Engineer: The surface this antibody Fv covers is a patch of helices and adjoining loops, with both hydrophobic and charged side chains, on a target known as Regulatory protein.

The target sequence is: MELKVKEVIKAKGFTMQQVADMLGITRDTLTRNINGNPTIETLEKIAKALGTSVSDLLDEEKPELEDKNTITCPVCHTKFKMER

The starting Fv is: VH: EVQLVESGGGLVQPGGSLRLSCAASGFTFSDSIMHWVRQAPGKGLEWVAYIMVQYSVPYYADSVKGRFTISADTSKNTAYLQMNSLRAEDTAVYYCARNPLYSSRRHRALDYWGQGTLVTVSS VL: DIQMTQSPSSLSASVGDRVTITCRASQSTDNGVAWYQQKPGKAPKLLIYSDSRLQSGVPSRFSGSRSGTDFTLTISSLQPEDFATYYCQQMDDDARVTFGQGTKVEIK

Modelled complex:
């Protein structure tokens, strides 16, 4: 299971800087959280700031062949829309 | 019927202070990003500041940072621009404008504007 | 900061003409561009958001597009009420807002 927080941030019309400021953290700290293994509590704070649910921040699937944004995980099923 | 009504403009001497108000109605104020955008006579639009109202998080253009303070009062549905240490180059019509905090699209556009209030900084 | 450079600075055209205004970002961005119309003595009015989406109540003769760092506003058939100055706008990844310098459209 993989996080898609950055994609959801963009889909909701925010910048990383705006979200970091809403959370009271630095952009670097937010980047570390979304690229690492954040706690459920951290994900809940991010989801609340974005006006969405924790499940929307989770990717459905993480294929070994892909090193970029991927298809929604079919089990936990949170689908995100990439911005144009 | 969204309305944004600016007030507080006027004539002020260099180094002086002025507070602008933007009274908002017709939408949920706390769900907004409120902006100030100015236009010097015969010139283009210049972004000054905005505030994410629900979070009280402000952003400023470099030209006004340290001199201007944006704030919002949700009990009055009003945004403010406190302008200190005013200079002749701050002379402009000041518009308030808004965009929604939450959107299903990448939406950074100012969909509603007030009619503006004139600030003149002159000796 | 991303700079937005608009061209042309002004133009004259006849009713019925196709008019194209270009706005160029100084660096690549995924952020949507908005277009505004401003008539003399009036506040700006939103025309286009997210590069190509029409704001409610805006005539369909207005359209927008993106190609790389170039953003284009097109008026397919210029009308007398389209005499105005047009501005592009975007927000950069540091959450700062930038407008283009404006394009004045005069109708002959």
């Amino acid at each position: 299971m993989e996080l898609k927080v950055k994609e959801v941030i963009k889909a909701k019309g925010f910048t990383m800087q705006q979200v970091a400021d809403m959370l009271g953290i630095t952009r670097d700290t937010l980047t570390r959280n979304i690229n690492g293994n954040p706690t459920i509590e951290t994900l809940e704070k991010i989801a609340k700031a974005l006006g969405t649910s924790v499940s929307d921040l989770l990717d459905e699937e993480k294929p070994e062949l892909e090193d970029k944004n991927t298809i929604t995980c079919p089990v936990c099923h949170t689908k995100f829309k990439m911005e144009r | 019927e969204v309305q944004l009504v600016e007030s507080g403009g006027g004539l002020v001497q260099p180094g002086g202070s002025l507070r602008l108000s933007c009274a908002a109605s017709g939408f949920t104020f706390s769900d907004s990003i409120m902006h100030w955008v100015r236009q010097a006579p015969g010139k283009g639009l210049e972004w000054v500041a905005y505030i994410m109202v629900q979070y009280s998080v402000p952003y400023y253009a470099d030209s006004v940072k340290g001199r201007f303070t944006i704030s919002a009062d949700t009990s009055k549905n009003t945004a403010y621009l406190q302008m200190n240490s005013l200079r002749a180059e701050d002379t402009a019509v000041y518009y308030c404008a808004r965009n929604p905090l939450y959107s299903s699209r990448r939406h950074r556009a100012l969909d509603y504007w007030g009619q503006g209030t004139l600030v003149t900084v002159s000796s | 900061d991303i700079q937005m450079t608009q061209s042309p600075s002004s133009l004259s055209a006849s009713v019925g003409d196709r008019v194209t205004i270009t706005c160029r970002a100084s660096q690549s961005t995924d952020n949507g561009v908005a277009w505004y119309q401003q008539k003399p003595g009036k506040a700006p009015k939103l025309l286009i958001y997210s590069d190509s989406r029409l704001q409610s109540g805006v005539p369909s003769r207005f359209s927008g597009s993106r190609s790389g760092t170039d953003f284009t506003l097109t008026i397919s058939s210029l009308q007398p009420e389209d005499f105005a100055t047009y501005y592009c706008q975007q927000m950069d990844d540091d959450a700062r807002v930038t407008f283009g310098q404006g394009t004045k459209v005069e109708i002959k």

How do they meet?

Analyst: All the structures and effects here come from computational prediction rather than measurement, and real binding may differ. Numbering runs sequentially along each chain, without an antibody scheme. Binder residues carry VH or VL, and the rest are the target's.

CDR-H2 lies over target Gln18, Asp21 and Met22. CDR-H3 covers Phe14 and the stretch from Ala49 to Gly51, while VL forms salt bridges with Lys10 and Arg27. Each mutant is compared with the reference, the best design so far.

Engineer: What does VL p.Asp30Gly + VL p.Asp92Asn do?

Analyst: VL Asp30 in CDR-L1 makes the salt bridge to Lys10, and VL Asp92 in CDR-L3 grazes Thr15. The mutant is predicted to bind about as tightly, so the reference stays. VL Gly30 gives up the bridge, VL Asn92 still grazes Thr15, and VH Arg106 gains contact with Ala11. The bridge may be worth little, or the other changes may offset its loss.

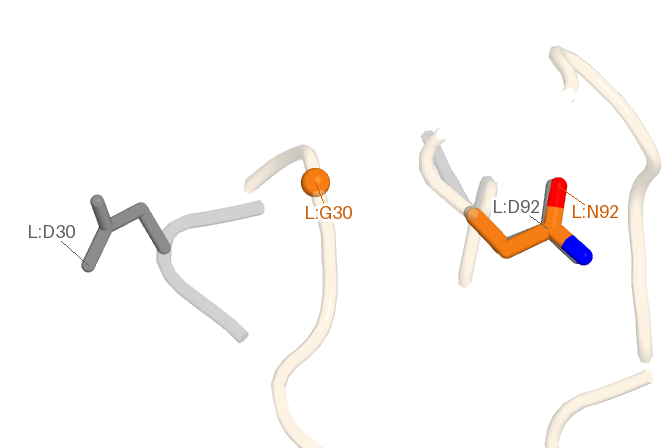
VL p.Asp30Gly + VL p.Asp92Asn, with old side chains in gray overlaid on the new pose and new ones in orange; target residues, blue in close-ups, are too distant to appear. The close-ups each come from a single predicted structure, whose polar contacts are dashed; the description keeps to bonds found in a majority of the models.

Engineer: How about VH p.Tyr55Leu + VL p.Asp94Leu?

Analyst: VH Tyr55 in CDR-H2 rests on Met22, and VL Asp94 in CDR-L3 pairs with Arg27. This is expected to be a much weaker binder. No reliable bound arrangement emerges, so the new contacts are unknown. Losing the aromatic ring, the charge pair or both could be responsible.

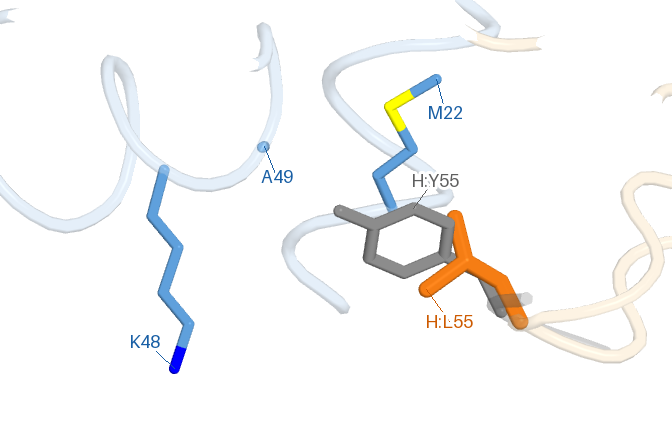
VH p.Tyr55Leu with target Met22, Lys48 and Ala49.

Engineer: And VL p.Ala95Leu?

Analyst: VL Ala95 in CDR-L3 sits against Gln18. The substitution is predicted to diminish binding sharply, and the Fv can no longer be placed with confidence. A space that suits a methyl group probably cannot hold a branched leucine.

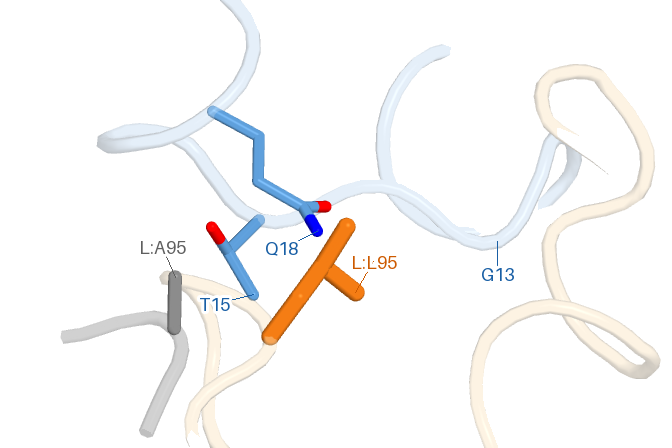
VL p.Ala95Leu overlaid on the reference pose, with target Gly13, Thr15 and Gln18.

Engineer: What happens with VL p.Met91Leu?

Analyst: VL Met91, also in CDR-L3, only brushes Thr15 and Gln18. The mutant is predicted to bind more tightly and becomes the reference. VL Leu91 settles against Thr15, and VL Asp30 adds packing to its bridge with Lys10. Leucine is less flexible than methionine and may fit this spot more snugly.

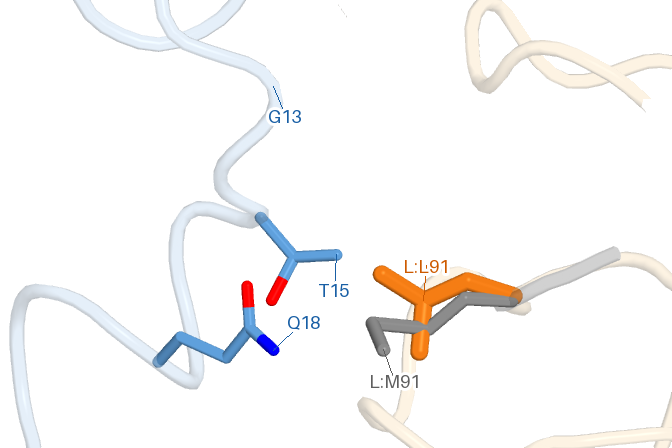
VL p.Met91Leu, the old binder overlaid on the new pose, with target Gly13, Thr15 and Gln18.

Engineer: Where does VH p.Tyr55Trp + VH p.Arg106Val lead?

Analyst: VH Tyr55 lies on Met22, while VH Arg106 in CDR-H3 skims Lys10, Ala11 and Gly13. Predicted binding is essentially unchanged, and neither substitution is kept. VH Trp55 reaches both Met22 and Ala49, but VH Val106 has no lasting contact. VH Arg108 gains a hydrogen bond to the Phe14 backbone, while packing is lost between VH Tyr59 and Gln18 and between VH Tyr102 and Ala49. The gains and losses may cancel.

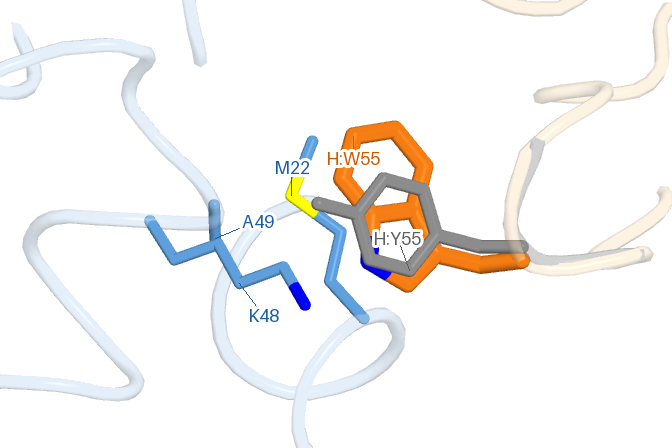
VH p.Tyr55Trp with target Met22, Lys48 and Ala49.

Engineer: What about VH p.Leu101Val + VL p.Asp30Tyr?

Analyst: VH Leu101 in CDR-H3 leans on Phe14, and VL Asp30 lies against Lys10, pairing with its charge. Together the substitutions are predicted to diminish binding greatly. Both new residues touch the same partners, but the salt bridge goes, as does the packing of VH Tyr59 on Gln18 and VH Tyr102 on Ala49. Since losing that bridge is tolerated in the glycine mutant, the bulky tyrosine or shorter valine seems a likelier cause.

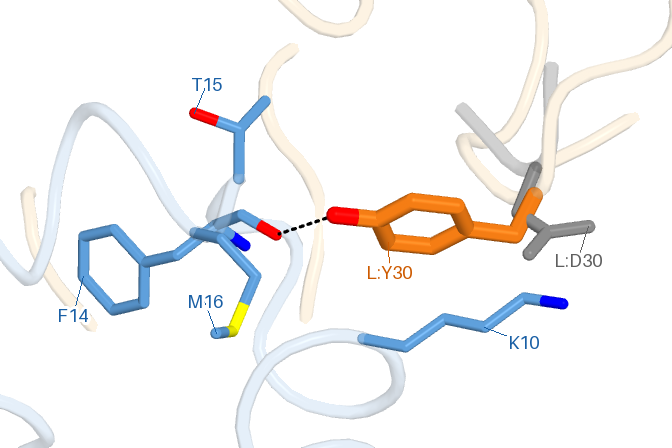
VL p.Asp30Tyr with target Lys10, Phe14, Thr15 and Met16.

Engineer: How does VH p.Ser103Trp + VH p.Ser104Trp fare?

Analyst: These CDR-H3 serines lightly touch Lys12 and Ala11, respectively. The mutant is predicted to bind more weakly. VH Trp103 grazes Pro74, and VH Trp104 lies against Ile71, Cys73 and Pro74, outside the main patch. Accommodating two large rings may cost the loop more than those contacts return.

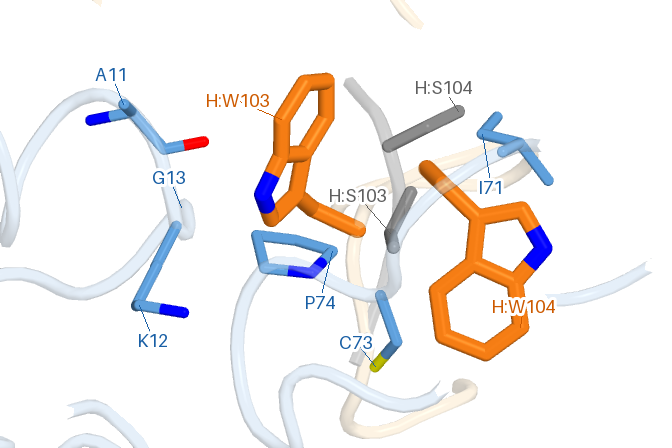
VH p.Ser103Trp + VH p.Ser104Trp, the old binder overlaid on the new pose, with target Ala11, Lys12, Ile71, Cys73 and Pro74.

Engineer: And VH p.Tyr55Phe + VH p.Asn99Gln?

Analyst: VH Tyr55 contacts Met22, whereas VH Asn99 in CDR-H3 has no consistent target partner. This is expected to be a stronger binder, and both substitutions enter the reference. VH Phe55 spans Met22 and Ala49, and VH Gln99 still lacks a partner. VH Arg106 gains a backbone-to-backbone hydrogen bond with Ala11, and VH Arg108 bonds to the Phe14 backbone, though VH Tyr102 loses its packing on Ala49. A ring without a hydroxyl may suit that nonpolar spot, or the glutamine may adjust CDR-H3; the effects cannot be separated.

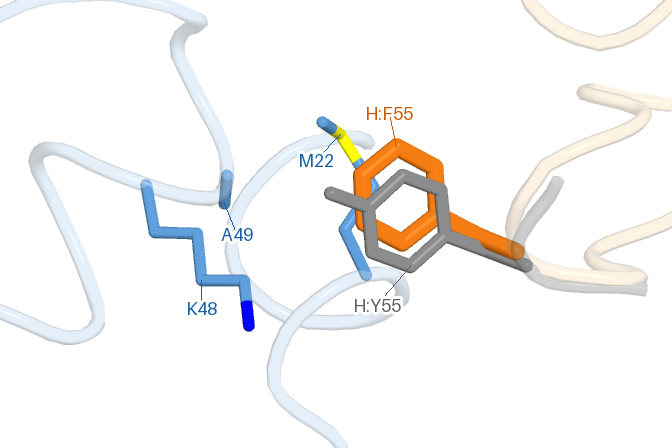
VH p.Tyr55Phe with target Met22, Lys48 and Ala49.

Engineer: What follows from VH p.Met52Asn + VH p.Tyr102Leu?

Analyst: VH Met52 in CDR-H2 lies across Gln18 and Met22. VH Tyr102 in CDR-H3 covers Phe14, Leu50 and Gly51 and hydrogen-bonds to the Ala49 backbone. The mutant is predicted to bind far more weakly, with no dependable placement on the target. Both substitutions remove hydrophobic surface from the interface, so either could be the cause.

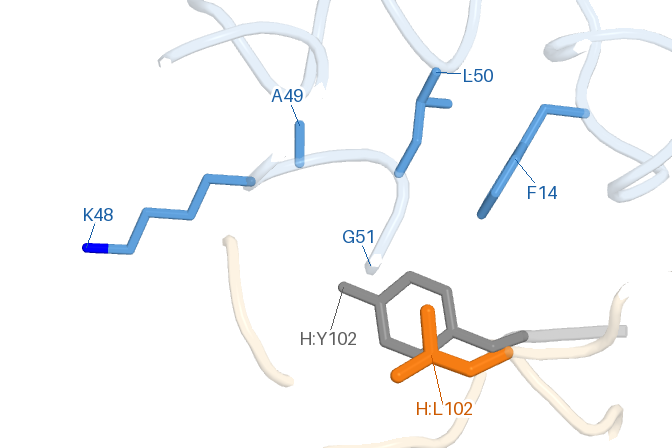
VH p.Tyr102Leu overlaid on the reference pose, with target Phe14, Ala49, Leu50 and Gly51.

Engineer: What does VH p.His107Ser do?

Analyst: VH His107 in CDR-H3 just reaches Gly13. The mutant is expected to be neither a stronger nor a weaker binder, so the reference stands. VH Ser107 keeps that faint contact. VH Met52 gains Phe14 while VH Arg106 loses its backbone bond to Ala11, perhaps an even trade.

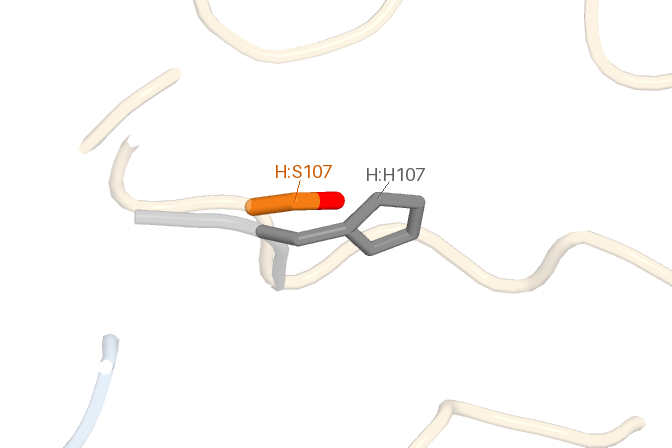
VH p.His107Ser, with no target residue near enough to show.

Engineer: And VH p.Ser103Val?

Analyst: VH Ser103 sits at the fringe of Ala11 and Lys12. Valine is predicted to diminish binding. It makes the same marginal contacts, but the backbone bond between VH Arg106 and Ala11 disappears. A nonpolar side chain may be poorly suited to this edge of the interface.

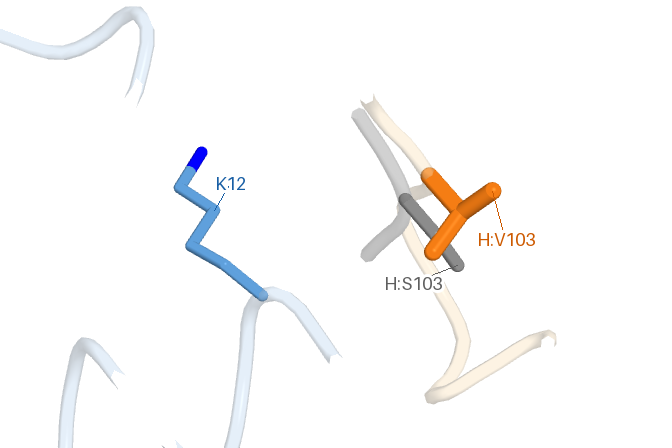
VH p.Ser103Val with target Lys12.

Engineer: How about VH p.Arg106Gly + VL p.Asn31Phe?

Analyst: VH Arg106 rests against Lys10 and Ala11 and makes that backbone bond; VL Asn31 in CDR-L1 has no stable contact. Predicted binding stays about level, and the pair is not carried forward. VH Gly106 only skims Ala11 through Gly13, while VL Phe31 meets Phe14 and Thr15. VH Tyr102 regains packing on Ala49, and VH Arg108 switches its hydrogen bond from Phe14 to Gln18. The added contacts may simply balance those lost.

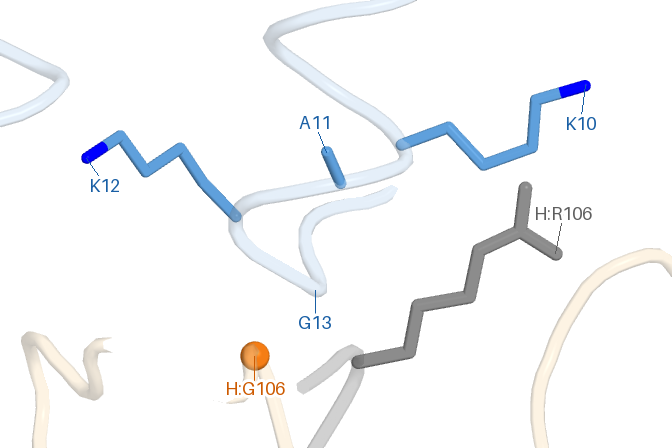
VH p.Arg106Gly with target Lys10, Ala11, Lys12 and Gly13.

Engineer: What happens with VH p.Tyr50Arg + VH p.Tyr102Phe?

Analyst: VH Tyr50 in CDR-H2 hydrogen-bonds to Gln18, and VH Tyr102 bonds to the Ala49 backbone while covering Phe14, Leu50 and Gly51. A much weaker binder is expected, and its position is too uncertain to assign contacts. Phenylalanine lacks the hydroxyl that probably makes the Ala49 bond, and arginine puts a flexible, charged group in place of a ring. Either might be responsible.

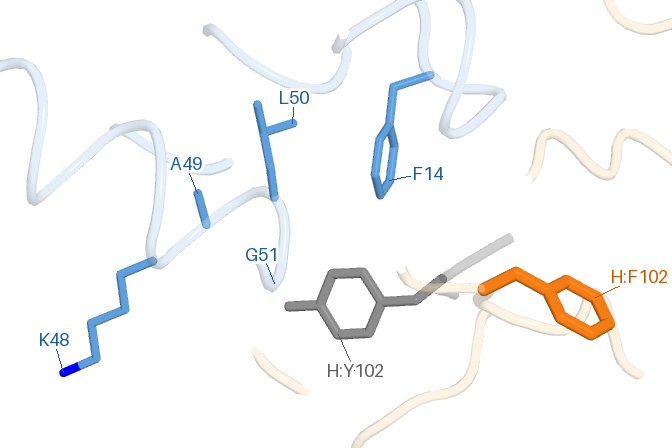
VH p.Tyr102Phe overlaid on the reference pose, with target Phe14, Ala49, Leu50 and Gly51.

Engineer: And VH p.Arg106Gly + VH p.His107Ser?

Analyst: VH Arg106 contacts Lys10 and Ala11, bonding to the latter's backbone, and VH His107 brushes Gly13. The pair is predicted to boost binding and joins the reference. VH Gly106 grazes Ala11 through Gly13, VH Ser107 has no persistent contact, and VH Met52 gains Phe14. That gain also appears with the serine alone, so contacts do not fully explain the result. Neither substitution brings an improvement in its earlier mutant; perhaps two small neighbours together let the loop relax.

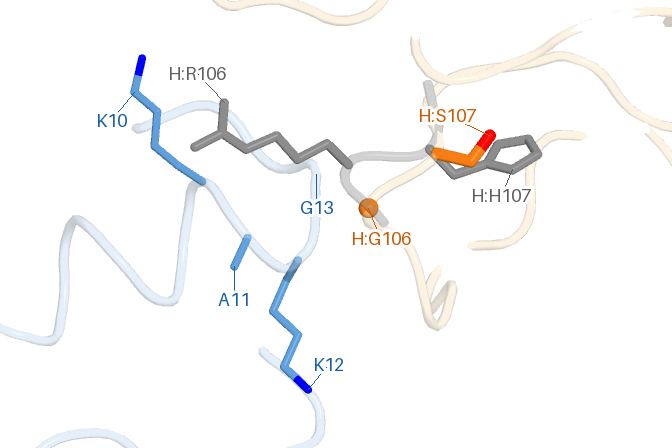
VH p.Arg106Gly + VH p.His107Ser with target Lys10, Ala11, Lys12 and Gly13.

Engineer: How does VH p.Tyr50Glu + VH p.Arg108Phe compare?

Analyst: VH Tyr50 bonds to Gln18, while VH Arg108 in CDR-H3 lies on Gly13 and hydrogen-bonds to the backbone of Gly13 and Phe14. This mutant is predicted to bind more weakly. VH Glu50 and VH Phe108 scarcely reach Gln18 and Gly13, respectively. VH Met52 loses Phe14, although VL Leu91 regains Thr15. The missing hydrogen bonds are a plausible cause, with neither position singled out.

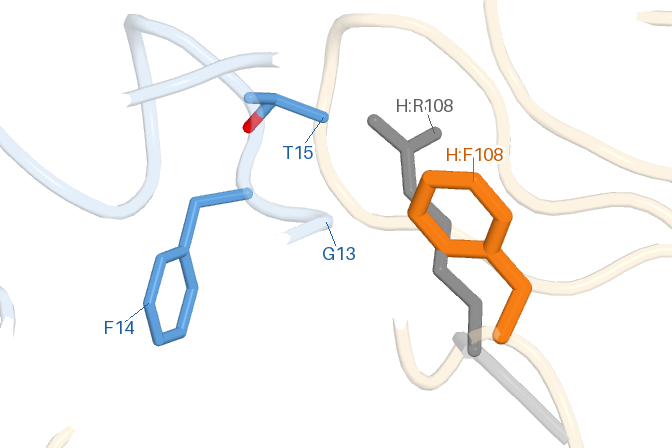
VH p.Arg108Phe with target Gly13, Phe14 and Thr15.

Engineer: What about VH p.Gly106Tyr?

Analyst: VH Gly106 lightly touches Ala11, Lys12 and Gly13. With tyrosine, the Fv is expected to be a weaker binder. VH Tyr106 merely brushes Gly13, so it may sacrifice glycine's backbone freedom without adding useful packing.

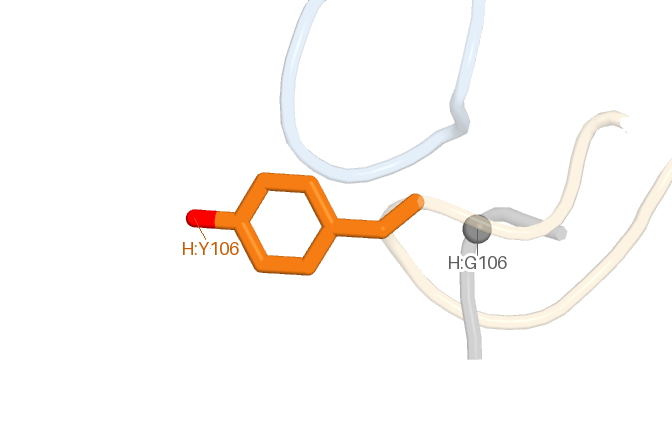
VH p.Gly106Tyr, the old binder overlaid on the new pose, with no target residue near enough to show.

Engineer: And VH p.Phe55Ile?

Analyst: VH Phe55 covers Met22 and Ala49. Isoleucine is predicted to diminish binding severely. VH Ile55 retains only Met22, and VH Tyr102 loses its bond to Ala49. New backbone hydrogen bonds, from VH Gly106 to Ala11 and VL Asp30 to Lys10, do not make up the difference. The flat ring's reach probably helps seat this side of the interface.

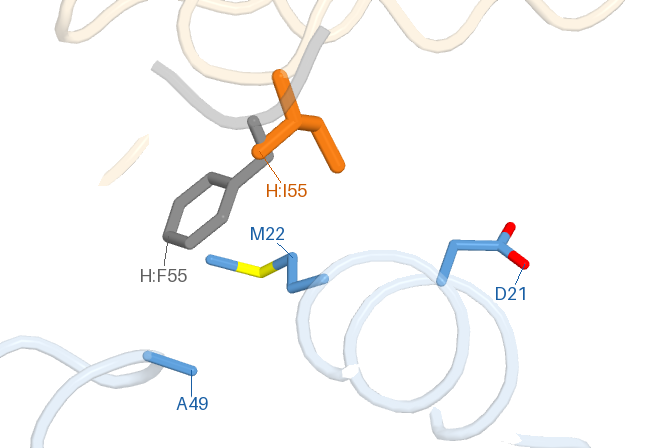
VH p.Phe55Ile with target Asp21, Met22 and Ala49.

Engineer: What does VH p.Ser103Thr do?

Analyst: VH Ser103 makes glancing contact with Lys12. The mutant is predicted to bind about as tightly, leaving the reference in place. VH Thr103 touches Lys12 just as lightly. Threonine resembles valine in shape but keeps a hydroxyl, suggesting that polarity matters more here than branching.

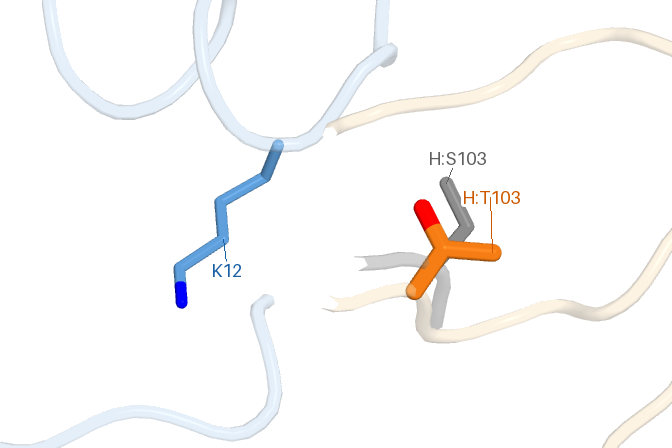
VH p.Ser103Thr with target Lys12.

Engineer: Which design comes out best overall?

Analyst: It carries VH p.Tyr55Phe + VH p.Asn99Gln + VH p.Arg106Gly + VH p.His107Ser + VL p.Met91Leu. It is predicted to bind far more tightly than the starting Fv, with a confidently modelled interface.

Its sequence is: VH: EVQLVESGGGLVQPGGSLRLSCAASGFTFSDSIMHWVRQAPGKGLEWVAYIMVQFSVPYYADSVKGRFTISADTSKNTAYLQMNSLRAEDTAVYYCARQPLYSSRGSRALDYWGQGTLVTVSS VL: DIQMTQSPSSLSASVGDRVTITCRASQSTDNGVAWYQQKPGKAPKLLIYSDSRLQSGVPSRFSGSRSGTDFTLTISSLQPEDFATYYCQQLDDDARVTFGQGTKVEIK

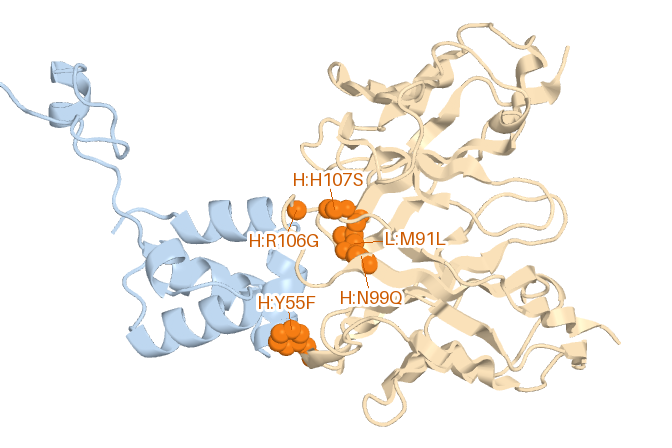
The whole final complex, with the target pale blue, the binder pale orange and side chains that differ from the start as orange spheres.

Engineer: So what does this target want from a binder?

Analyst: The predictions favor hydrophobic cover for Phe14, Met22 and Ala49, supplied by VH Met52, VH Leu101, VH Tyr102 and an aromatic ring at VH position 55. Around that they favor hydrogen bonds: VH Tyr50 to Gln18, VH Tyr59 to Asp21, VH Tyr102 to the Ala49 backbone, and VH Arg108 to the backbone of Gly13 and Phe14. VH Val57 rests on Asp21, and acidic VL Asp94 and VL Asp30 meet Arg27 and Lys10, though the Lys10 bridge appears dispensable. Many of these roles rest on paired substitutions or contacts alone.

They also favor leucine at VL position 91, a small residue at VL position 95, serine or threonine at VH position 103, and VH Gly106 together with VH Ser107. They argue against replacing the contacting aromatic rings with aliphatic side chains, stripping away the hydrogen-bonding groups, or loading the edge of CDR-H3 with large rings, even where that creates new contacts.